A tryptophan on a helix, with leucines and a valine as neighbors, marks the site this nanobody addresses on the YdaS antitoxin of the YdaST toxin-antitoxin system from Novosphingobium.

The target sequence: MRMDHQTIITDLGGIRALARKLGHNSHTTVQAWFDRNRIPLDRWEEVLGAAKNEGSALSVSDLLPQELRDAAA

The starting nanobody, numbered sequentially rather than by an antibody scheme: EVQLVESGGGLVQAGDSLRLSCTASGRLLSNALTAWFRQAPGKEREFVSVIDWGVTLFDYADSVRGRFSISADSAKNTVYLQMNSLKPEDTAVYYCAVFQDLPSSSNSPKTETNHWGQGTQVTVSS

Computed backbone of the complex, before any changes:
């Protein structure tokens, strides 16, 4: 849970701040990601780009689902 | 219905190279990610590398950065892990895994499919 997508959105400044960094006209898209605790795969590149622009060390591996990172066979 | 087959493992000496392959049967979505993980005896499974089919997202664990290279050949449904300058610490079973968002509304993936191969042993002797 500590590496979940809600935490990532919060660490990038929260729903409204991230929406502004991504150039969205409103916060509603990021709100949906937050509410579902899932940033869609198609949006990872733009989120990683926004994170890099502010000096965040966020990486692709940080976005991977916990089940892949915690993988019990 | 997606099945993954790893290959290319073996017994080598430190400093040698190996290339692992992860071939998928069935259709993967264009946004699918393929990741390599490894697990040494008595240790937790750890991330090694990840790539998407468009090669717009890729990454490596710090322990392998500069020595391993990940690539993809979408025509063959195959992801490769080129492992150079191998060390005894790289000894592990290597697994590939795929995850993807199923087609859904734009902000709400409905189901995520995770598939694992059976693993391929890499043993690096000193």
């Amino acid at each position: 849970m500590r590496m979940d997508h809600q935490t990532i959105i919060t660490d990038l400044g929260g729903i409204r701040a991230l929406a502004r960094k991504l150039g969205h006209n409103s916060h509603t898209t990021v709100q949906a990601w937050f509410d579902r605790n899932r940033i869609p795969l198609d949006r990872w590149e733009e989120v990683l780009g926004a994170a890099k622009n502010e000096g965040s060390a966020l990486s692709v591996s940080d976005l991977l689902p916990q089940e892949l990172r915690d993988a019990a066979a | 219905e997606v099945q993954l087959v790893e290959s290319g493992g073996g017994l080598v000496q430190a400093g040698d190279s190996l290339r692992l392959s992860c071939t998928a049967s069935g259709r993967l979505l264009s946004n699918a990610l393929t990741a390599w993980f490894r697990q040494a005896p008595g240790k937790e499974r750890e991330f090694v590398s990840v790539i998407d089919w468009g090669v717009t997202l890729f990454d490596y664990a710090d322990s392998v950065r500069g020595r391993f290279s990940i690539s993809a050949d979408s025509a063959k449904n195959t992801v490769y892990l080129q492992m150079n300058s191998l060390k005894p610490e790289d000894t592990a079973v290597y697994y590939c895994a795929v995850f993807q968002d199923l087609p859904s509304s734009s902000n709400s993936p409905k189901t995520e499919t995770n598939h694992w191969g059976q693993g391929t042993q890499v043993t690096v002797s000193s």

Every structure and binding effect here is computed, not measured.

At the start, binder Leu33 and Phe99 meet that tryptophan, target Trp44, while framework Phe37, Phe47 and Trp116 cover target Leu64 and Leu68. Each mutant is built on the best design so far, called the reference, and compared with it. Mutations are always in the binder.

## Position 112

p.Glu112Asp, when placed in the reference, leaves predicted binding about where it was. Neither acid holds a steady contact from this CDR3 position, which may explain the indifference, although binder Asn31 loses its hydrogen bond to target Asp42. The starting design remains the reference.

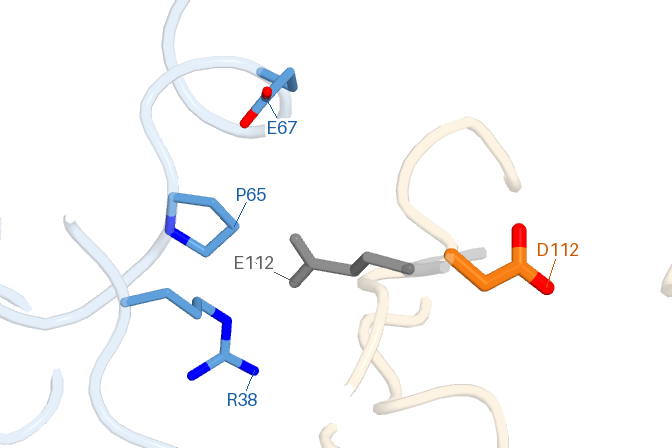
p.Glu112Asp near target Arg38, Pro65 and Glu67, with the old side chain gray, the new one orange and target residues blue. In every panel, a dashed line is a polar contact in that particular model; the text goes by what most predictions agree on, which may be fewer bonds.

## Positions 57, 101 and 112

Applied together, p.Leu57Lys, p.Asp101Ala and p.Glu112Lys strongly disfavor predicted binding. In the reference, Leu57 rests against target Glu45 and Val60, and Asp101 hydrogen-bonds to the backbone of target Leu41. The mutant cannot be placed reliably on the target, so no single mutation can be blamed.

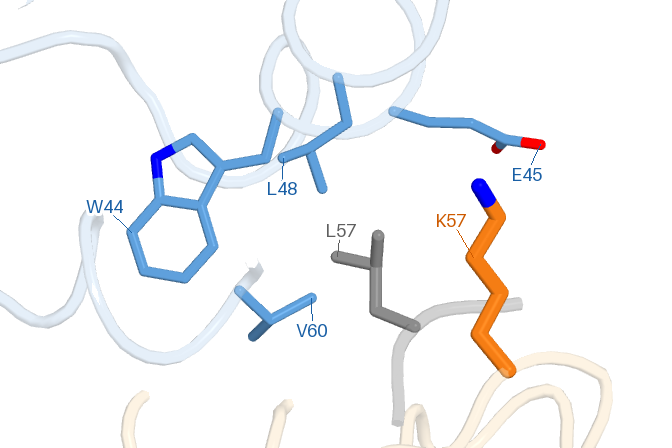
p.Leu57Lys beside target Trp44, Glu45, Leu48 and Val60.

## Position 101

Per the model, p.Asp101Tyr probably impairs recognition of the target. The ring reaches target Leu41, Trp44 and Pro65, but the bond to the Leu41 backbone disappears and the nanobody shifts. The added packing apparently does not repay that loss.

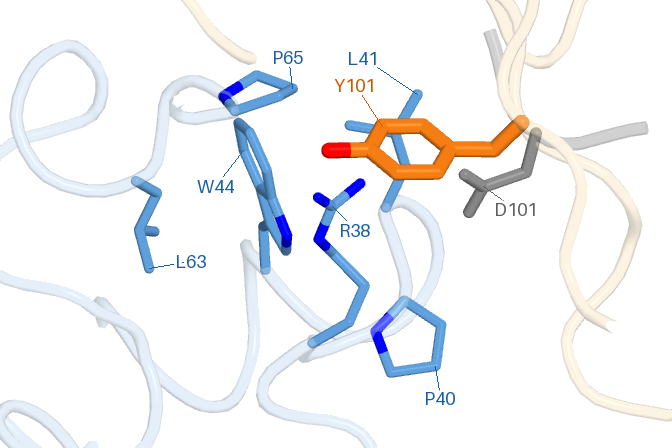
p.Asp101Tyr among target Arg38, Leu41, Trp44 and Pro65.

## Position 52

Relative to the reference, p.Asp52Val seems to favor modelled complex formation. The CDR2 aspartate has no stable partner, whereas valine lies against target Trp44, and binder Leu57 now reaches target Leu48. Burying a charge costs hydration energy, so a small nonpolar group plausibly suits this spot beside the indole. The mutant becomes the reference.

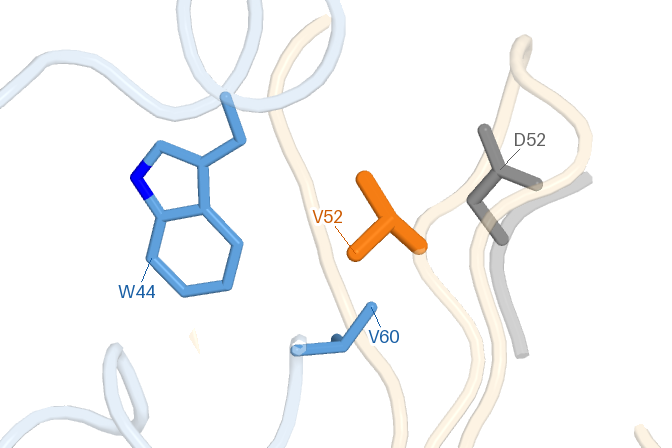
p.Asp52Val beside target Trp44 and Val60.

## Positions 99 and 112

Placed in the reference, p.Phe99Tyr and p.Glu112Pro shift predicted binding favorably. The ring at 99 keeps target Pro65 but leaves Leu68. Proline still touches target Arg38, giving up glutamate's salt bridges to Arg36 and Arg38 but also removing a negative charge near target Glu67. Binder Ser104 gains contacts with target Pro40 and Asp42. Less repulsion or a stiffer loop could contribute, but the mutations cannot be separated. Both are carried forward.

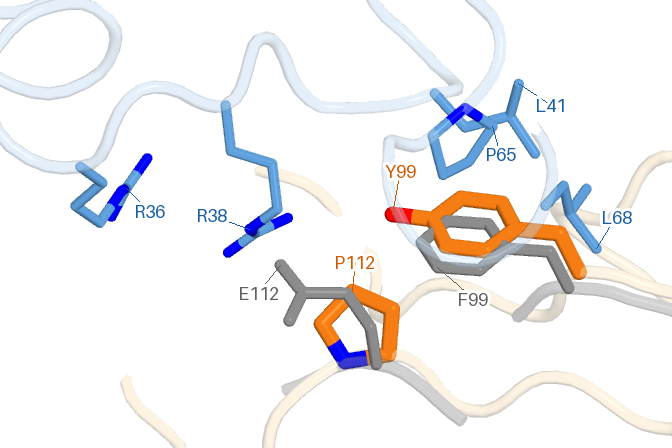
p.Phe99Tyr and p.Glu112Pro with target Arg36, Arg38, Leu41, Pro65 and Leu68.

## Position 109

Applied to the reference, p.Pro109Leu is predicted to be binding-neutral. Neither residue consistently touches the target, so the extra hydrophobic surface presumably goes unused. Proline stays.

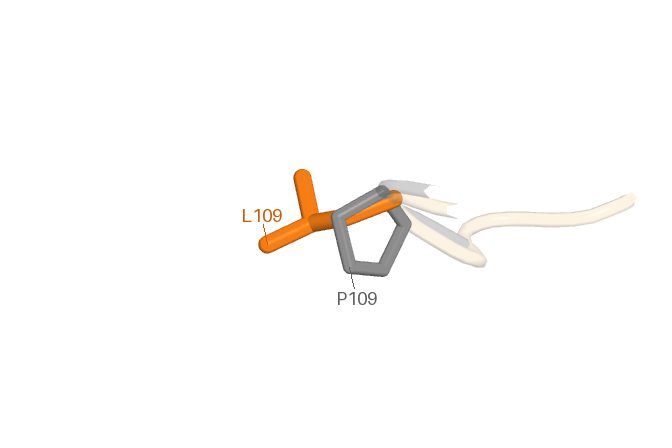
p.Pro109Leu, with no target residue close enough to draw.

## Position 58

Per the model, p.Phe58Tyr probably leaves recognition intact. Either ring only grazes target Val60, and the added hydroxyl finds no partner on the target. The reference is unchanged.

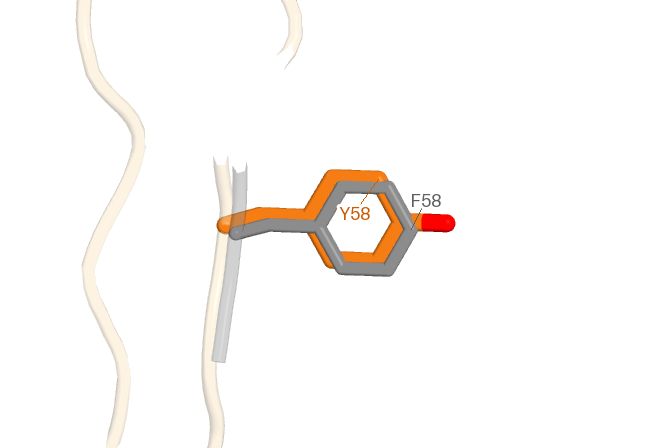
p.Phe58Tyr, with no target residue within drawing range.

## Position 50

Relative to the reference, p.Val50Gln seems to disfavor computed complex formation. Valine sits against target Val60 and Leu64. Glutamine hydrogen-bonds to the Val60 backbone and touches Ser61, but abandons Leu64. A new hydrogen bond may not cover the cost of putting an amide into a nonpolar contact.

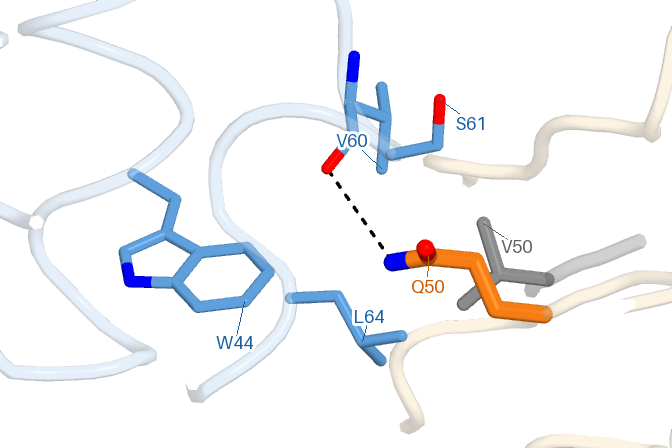
p.Val50Gln among target Trp44, Val60, Ser61 and Leu64.

## Position 114

p.Asn114Ile, when placed in the reference, leaves expected binding essentially unchanged. Isoleucine keeps target Leu68 and adds Glu67, while binder Val50 and Leu57 lose target Val60. The gains and losses may cancel, and the mutation is not kept.

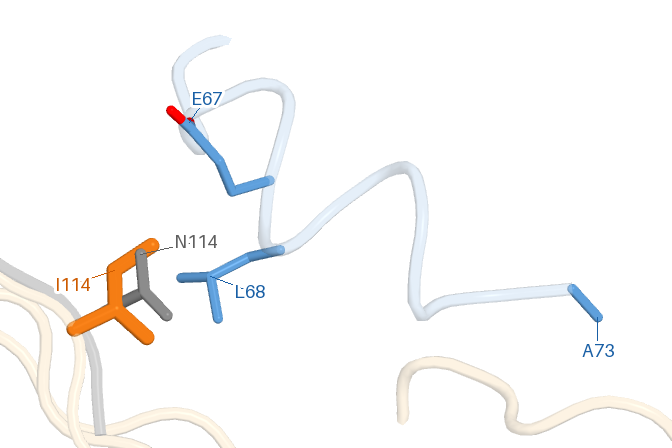
p.Asn114Ile near target Glu67, Leu68 and Ala73.

## Positions 33, 55 and 104

Together, p.Leu33Asn, p.Val55His and p.Ser104Asp strongly disfavor predicted binding. Asparagine only brushes target Trp44 and Leu64, which leucine covers, and histidine loses valine's faint touch on target Glu45. Aspartate forms a salt bridge with target Arg43 and a hydrogen bond to target Trp33, but forfeits serine's bonds to Asp42. Lost central packing is a plausible cause, though not an isolated one.

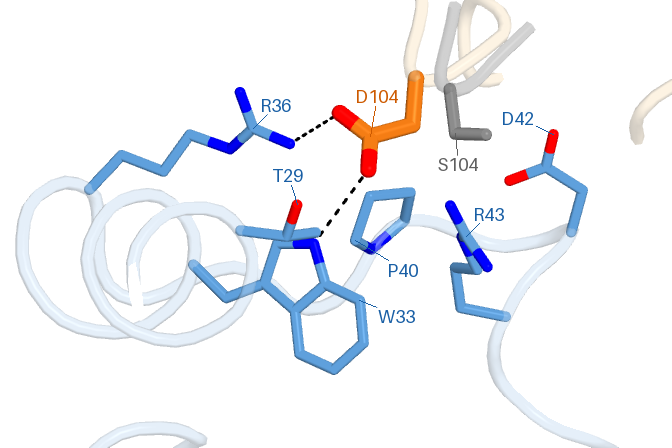
p.Ser104Asp near target Trp33, Pro40, Asp42 and Arg43.

## Positions 57, 101 and 104

Per the model, combining p.Leu57Ala, p.Asp101Pro and p.Ser104Thr probably impairs recognition severely. Alanine is too short to span target Glu45, Leu48 and Val60. Proline retains contact with target Leu41 but loses the bond to its backbone and the salt bridge aspartate now makes with target Arg38. Threonine lets go of target Pro40, Asp42 and Arg43. Any of these losses could matter.

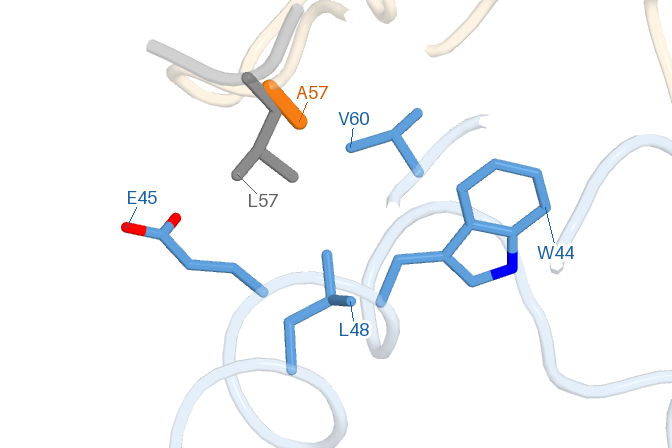
p.Leu57Ala beside target Trp44, Glu45, Leu48 and Val60.

## Positions 97 and 104

Relative to the reference, p.Ala97Ile with p.Ser104Arg seems to disfavor modelled complex formation. Isoleucine settles against target Leu68, but binder Trp116 loses that same contact. Arginine replaces serine's hydrogen bonds to target Asp42 and Arg43 with a positive charge near Arg43, a likely source of repulsion.

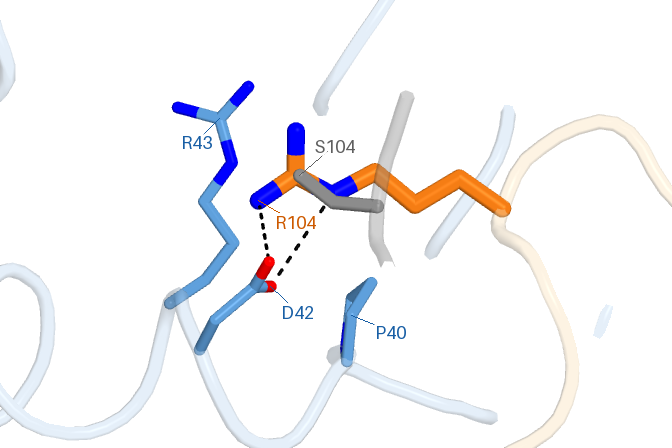
p.Ser104Arg near target Pro40, Asp42 and Arg43.

## Positions 33 and 58

Placed in the reference, p.Leu33Arg and p.Phe58His shift predicted binding very unfavorably. No dependable arrangement of the complex emerges. Since binder Leu33 covers target Trp44 and Leu64 while Phe58 hardly meets the target, a charge at 33 is the likelier, though unproven, cause.

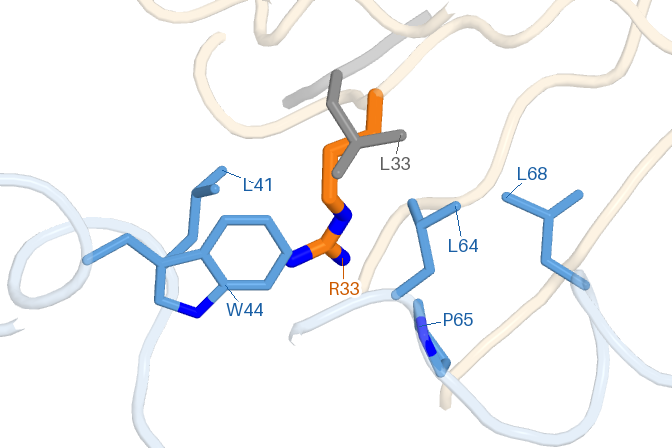
p.Leu33Arg among target Leu41, Trp44, Leu64, Pro65 and Leu68.

## Positions 32, 58 and 101

Applied to the reference, p.Ala32Arg, p.Phe58Ile and p.Asp101Glu favor predicted binding. Positions 32 and 58 still only skim target Leu41 and Val60, respectively. The longer acid keeps the bond to the Leu41 backbone and reaches target Pro40, while giving up the Arg38 salt bridge. Target Arg38 instead hydrogen-bonds to binder Tyr99. This rearrangement may explain the gain, but the credit belongs to the set, and all three are carried forward.

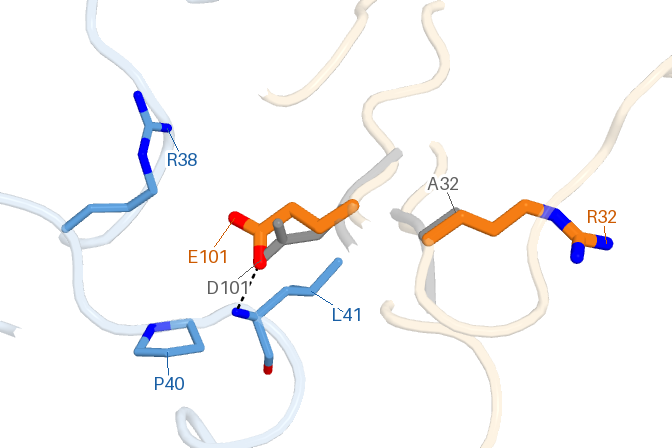
p.Asp101Glu and p.Ala32Arg with target Arg38, Pro40 and Leu41.

## Positions 97 and 101

Per the model, p.Ala97Glu with p.Glu101Ile probably impairs recognition greatly. Glutamate at 97 presses an acid against nonpolar target Leu68. Isoleucine touches target Arg38 and Leu41, but its side chain cannot bond to the backbone, and binder Tyr99 loses its bond to Arg38. Both substitutions look chemically mismatched.

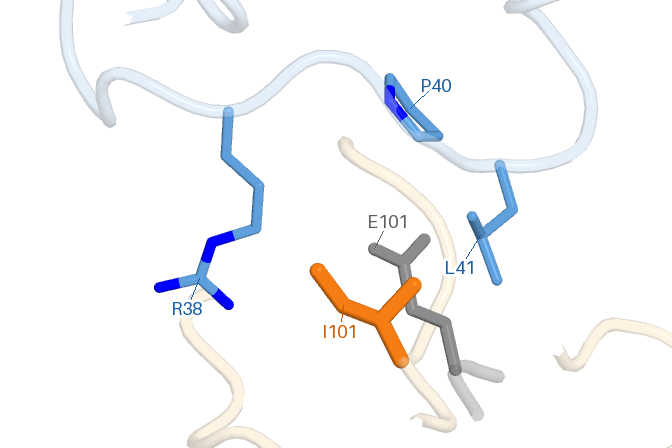
p.Glu101Ile beside target Arg38, Pro40 and Leu41.

## Positions 31 and 59

Relative to the reference, p.Asn31His and p.Asp59Trp seem to disfavor computed complex formation sharply. Histidine stays against target Asp42 but loses asparagine's bond to its backbone. Binder Asp59 hydrogen-bonds to target Ser59 and Ser61, whereas tryptophan merely leans on Ser59 and Val60. Bulk appears a poor substitute for these polar contacts.

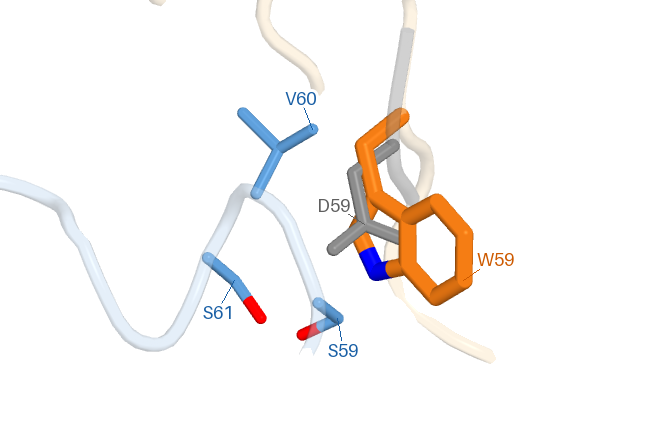
p.Asp59Trp beside target Ser59, Val60 and Ser61.

## Positions 31, 58 and 101

p.Asn31Met, p.Ile58Tyr and p.Glu101Ile, when placed in the reference, lower predicted binding by a large margin. Position 58 remains marginal, while 31 and 101 both disengage, losing their bonds to the backbone of target Asp42 and Leu41. A new salt bridge from binder Arg32 to target Asp42 evidently fails to compensate.

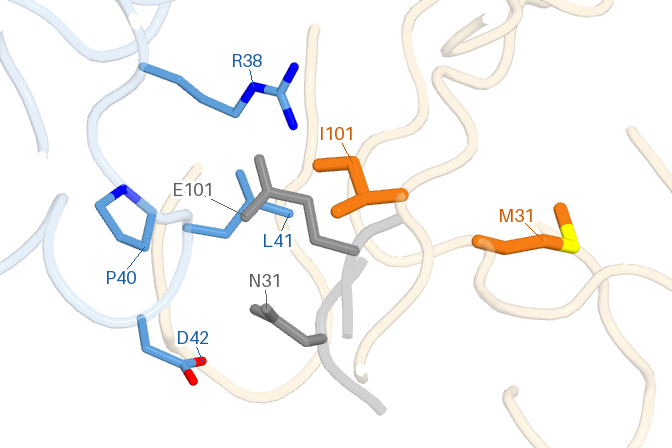
p.Glu101Ile and p.Asn31Met with target Arg38, Pro40, Leu41 and Asp42.

## Positions 59 and 101

Applied together, p.Asp59His and p.Glu101Phe strongly disfavor modelled binding. Histidine retains only target Val60, without the bonds to the flanking serines. Phenylalanine spreads over target Arg38, Leu41, Trp44 and Pro65 but lacks the backbone bond. Removing both carboxylates probably outweighs the broader packing.

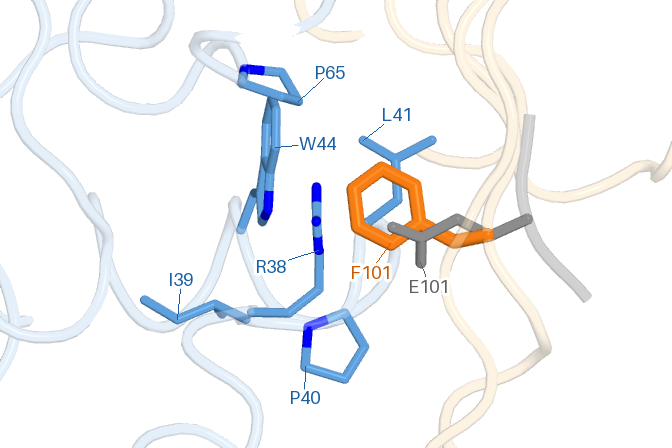
p.Glu101Phe among target Arg38, Leu41, Trp44 and Pro65.

## Position 101

Per the model, p.Glu101Leu probably impairs recognition. Leucine touches only target Arg38, giving up Pro40, Leu41 and the backbone hydrogen bond. Because it is close to glutamate in size, this single mutation suggests that the carboxylate is what matters.

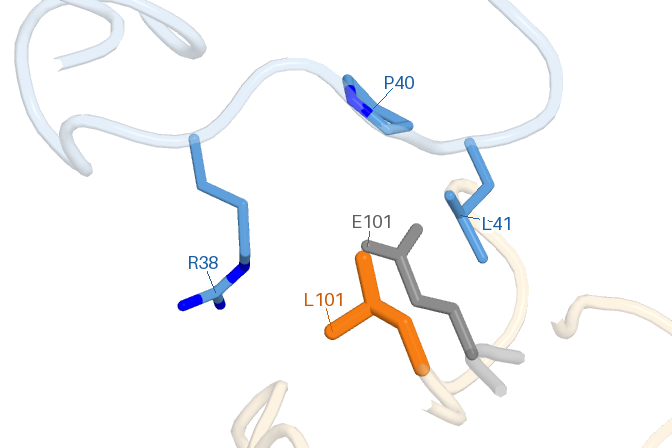
p.Glu101Leu beside target Arg38, Pro40 and Leu41.

## What the target wants

The best design carries p.Ala32Arg, p.Asp52Val, p.Phe58Ile, p.Phe99Tyr, p.Asp101Glu and p.Glu112Pro. Its predicted binding is far better than the starting nanobody's, and its interface is modelled with confidence.

Its sequence: EVQLVESGGGLVQAGDSLRLSCTASGRLLSNRLTAWFRQAPGKEREFVSVIVWGVTLIDYADSVRGRFSISADSAKNTVYLQMNSLKPEDTAVYYCAVYQELPSSSNSPKTPTNHWGQGTQVTVSS

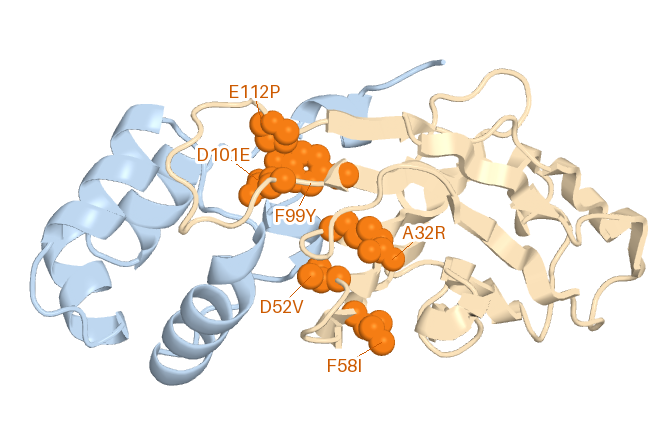
The final complex, with the target pale blue, the binder pale orange and the side chains that differ from the start as orange spheres.

The predictions favor a nonpolar center. Aliphatic side chains at binder positions 33, 50, 52 and 57 cover target Trp44, Leu48, Val60 and Leu64, with single mutations supporting this at 50 and 52. Framework aromatics extend the cover to target Leu68, and binder Tyr99 and Pro112, favored as a pair, meet target Arg38.

Around that center, they favor specific hydrogen bonds. The clearest case is an acid at binder 101 for the backbone of target Leu41. Combined mutants also point to aspartate at 59 for the target's serines, and to Asn31 and Ser104 for target Asp42. Binder positions 58, 109 and 114 tolerate the single substitutions tried.

The predictions argue against polar or charged groups in the center, a positive charge beside target Arg43, and hydrophobic bulk gained at the cost of the surrounding hydrogen bonds.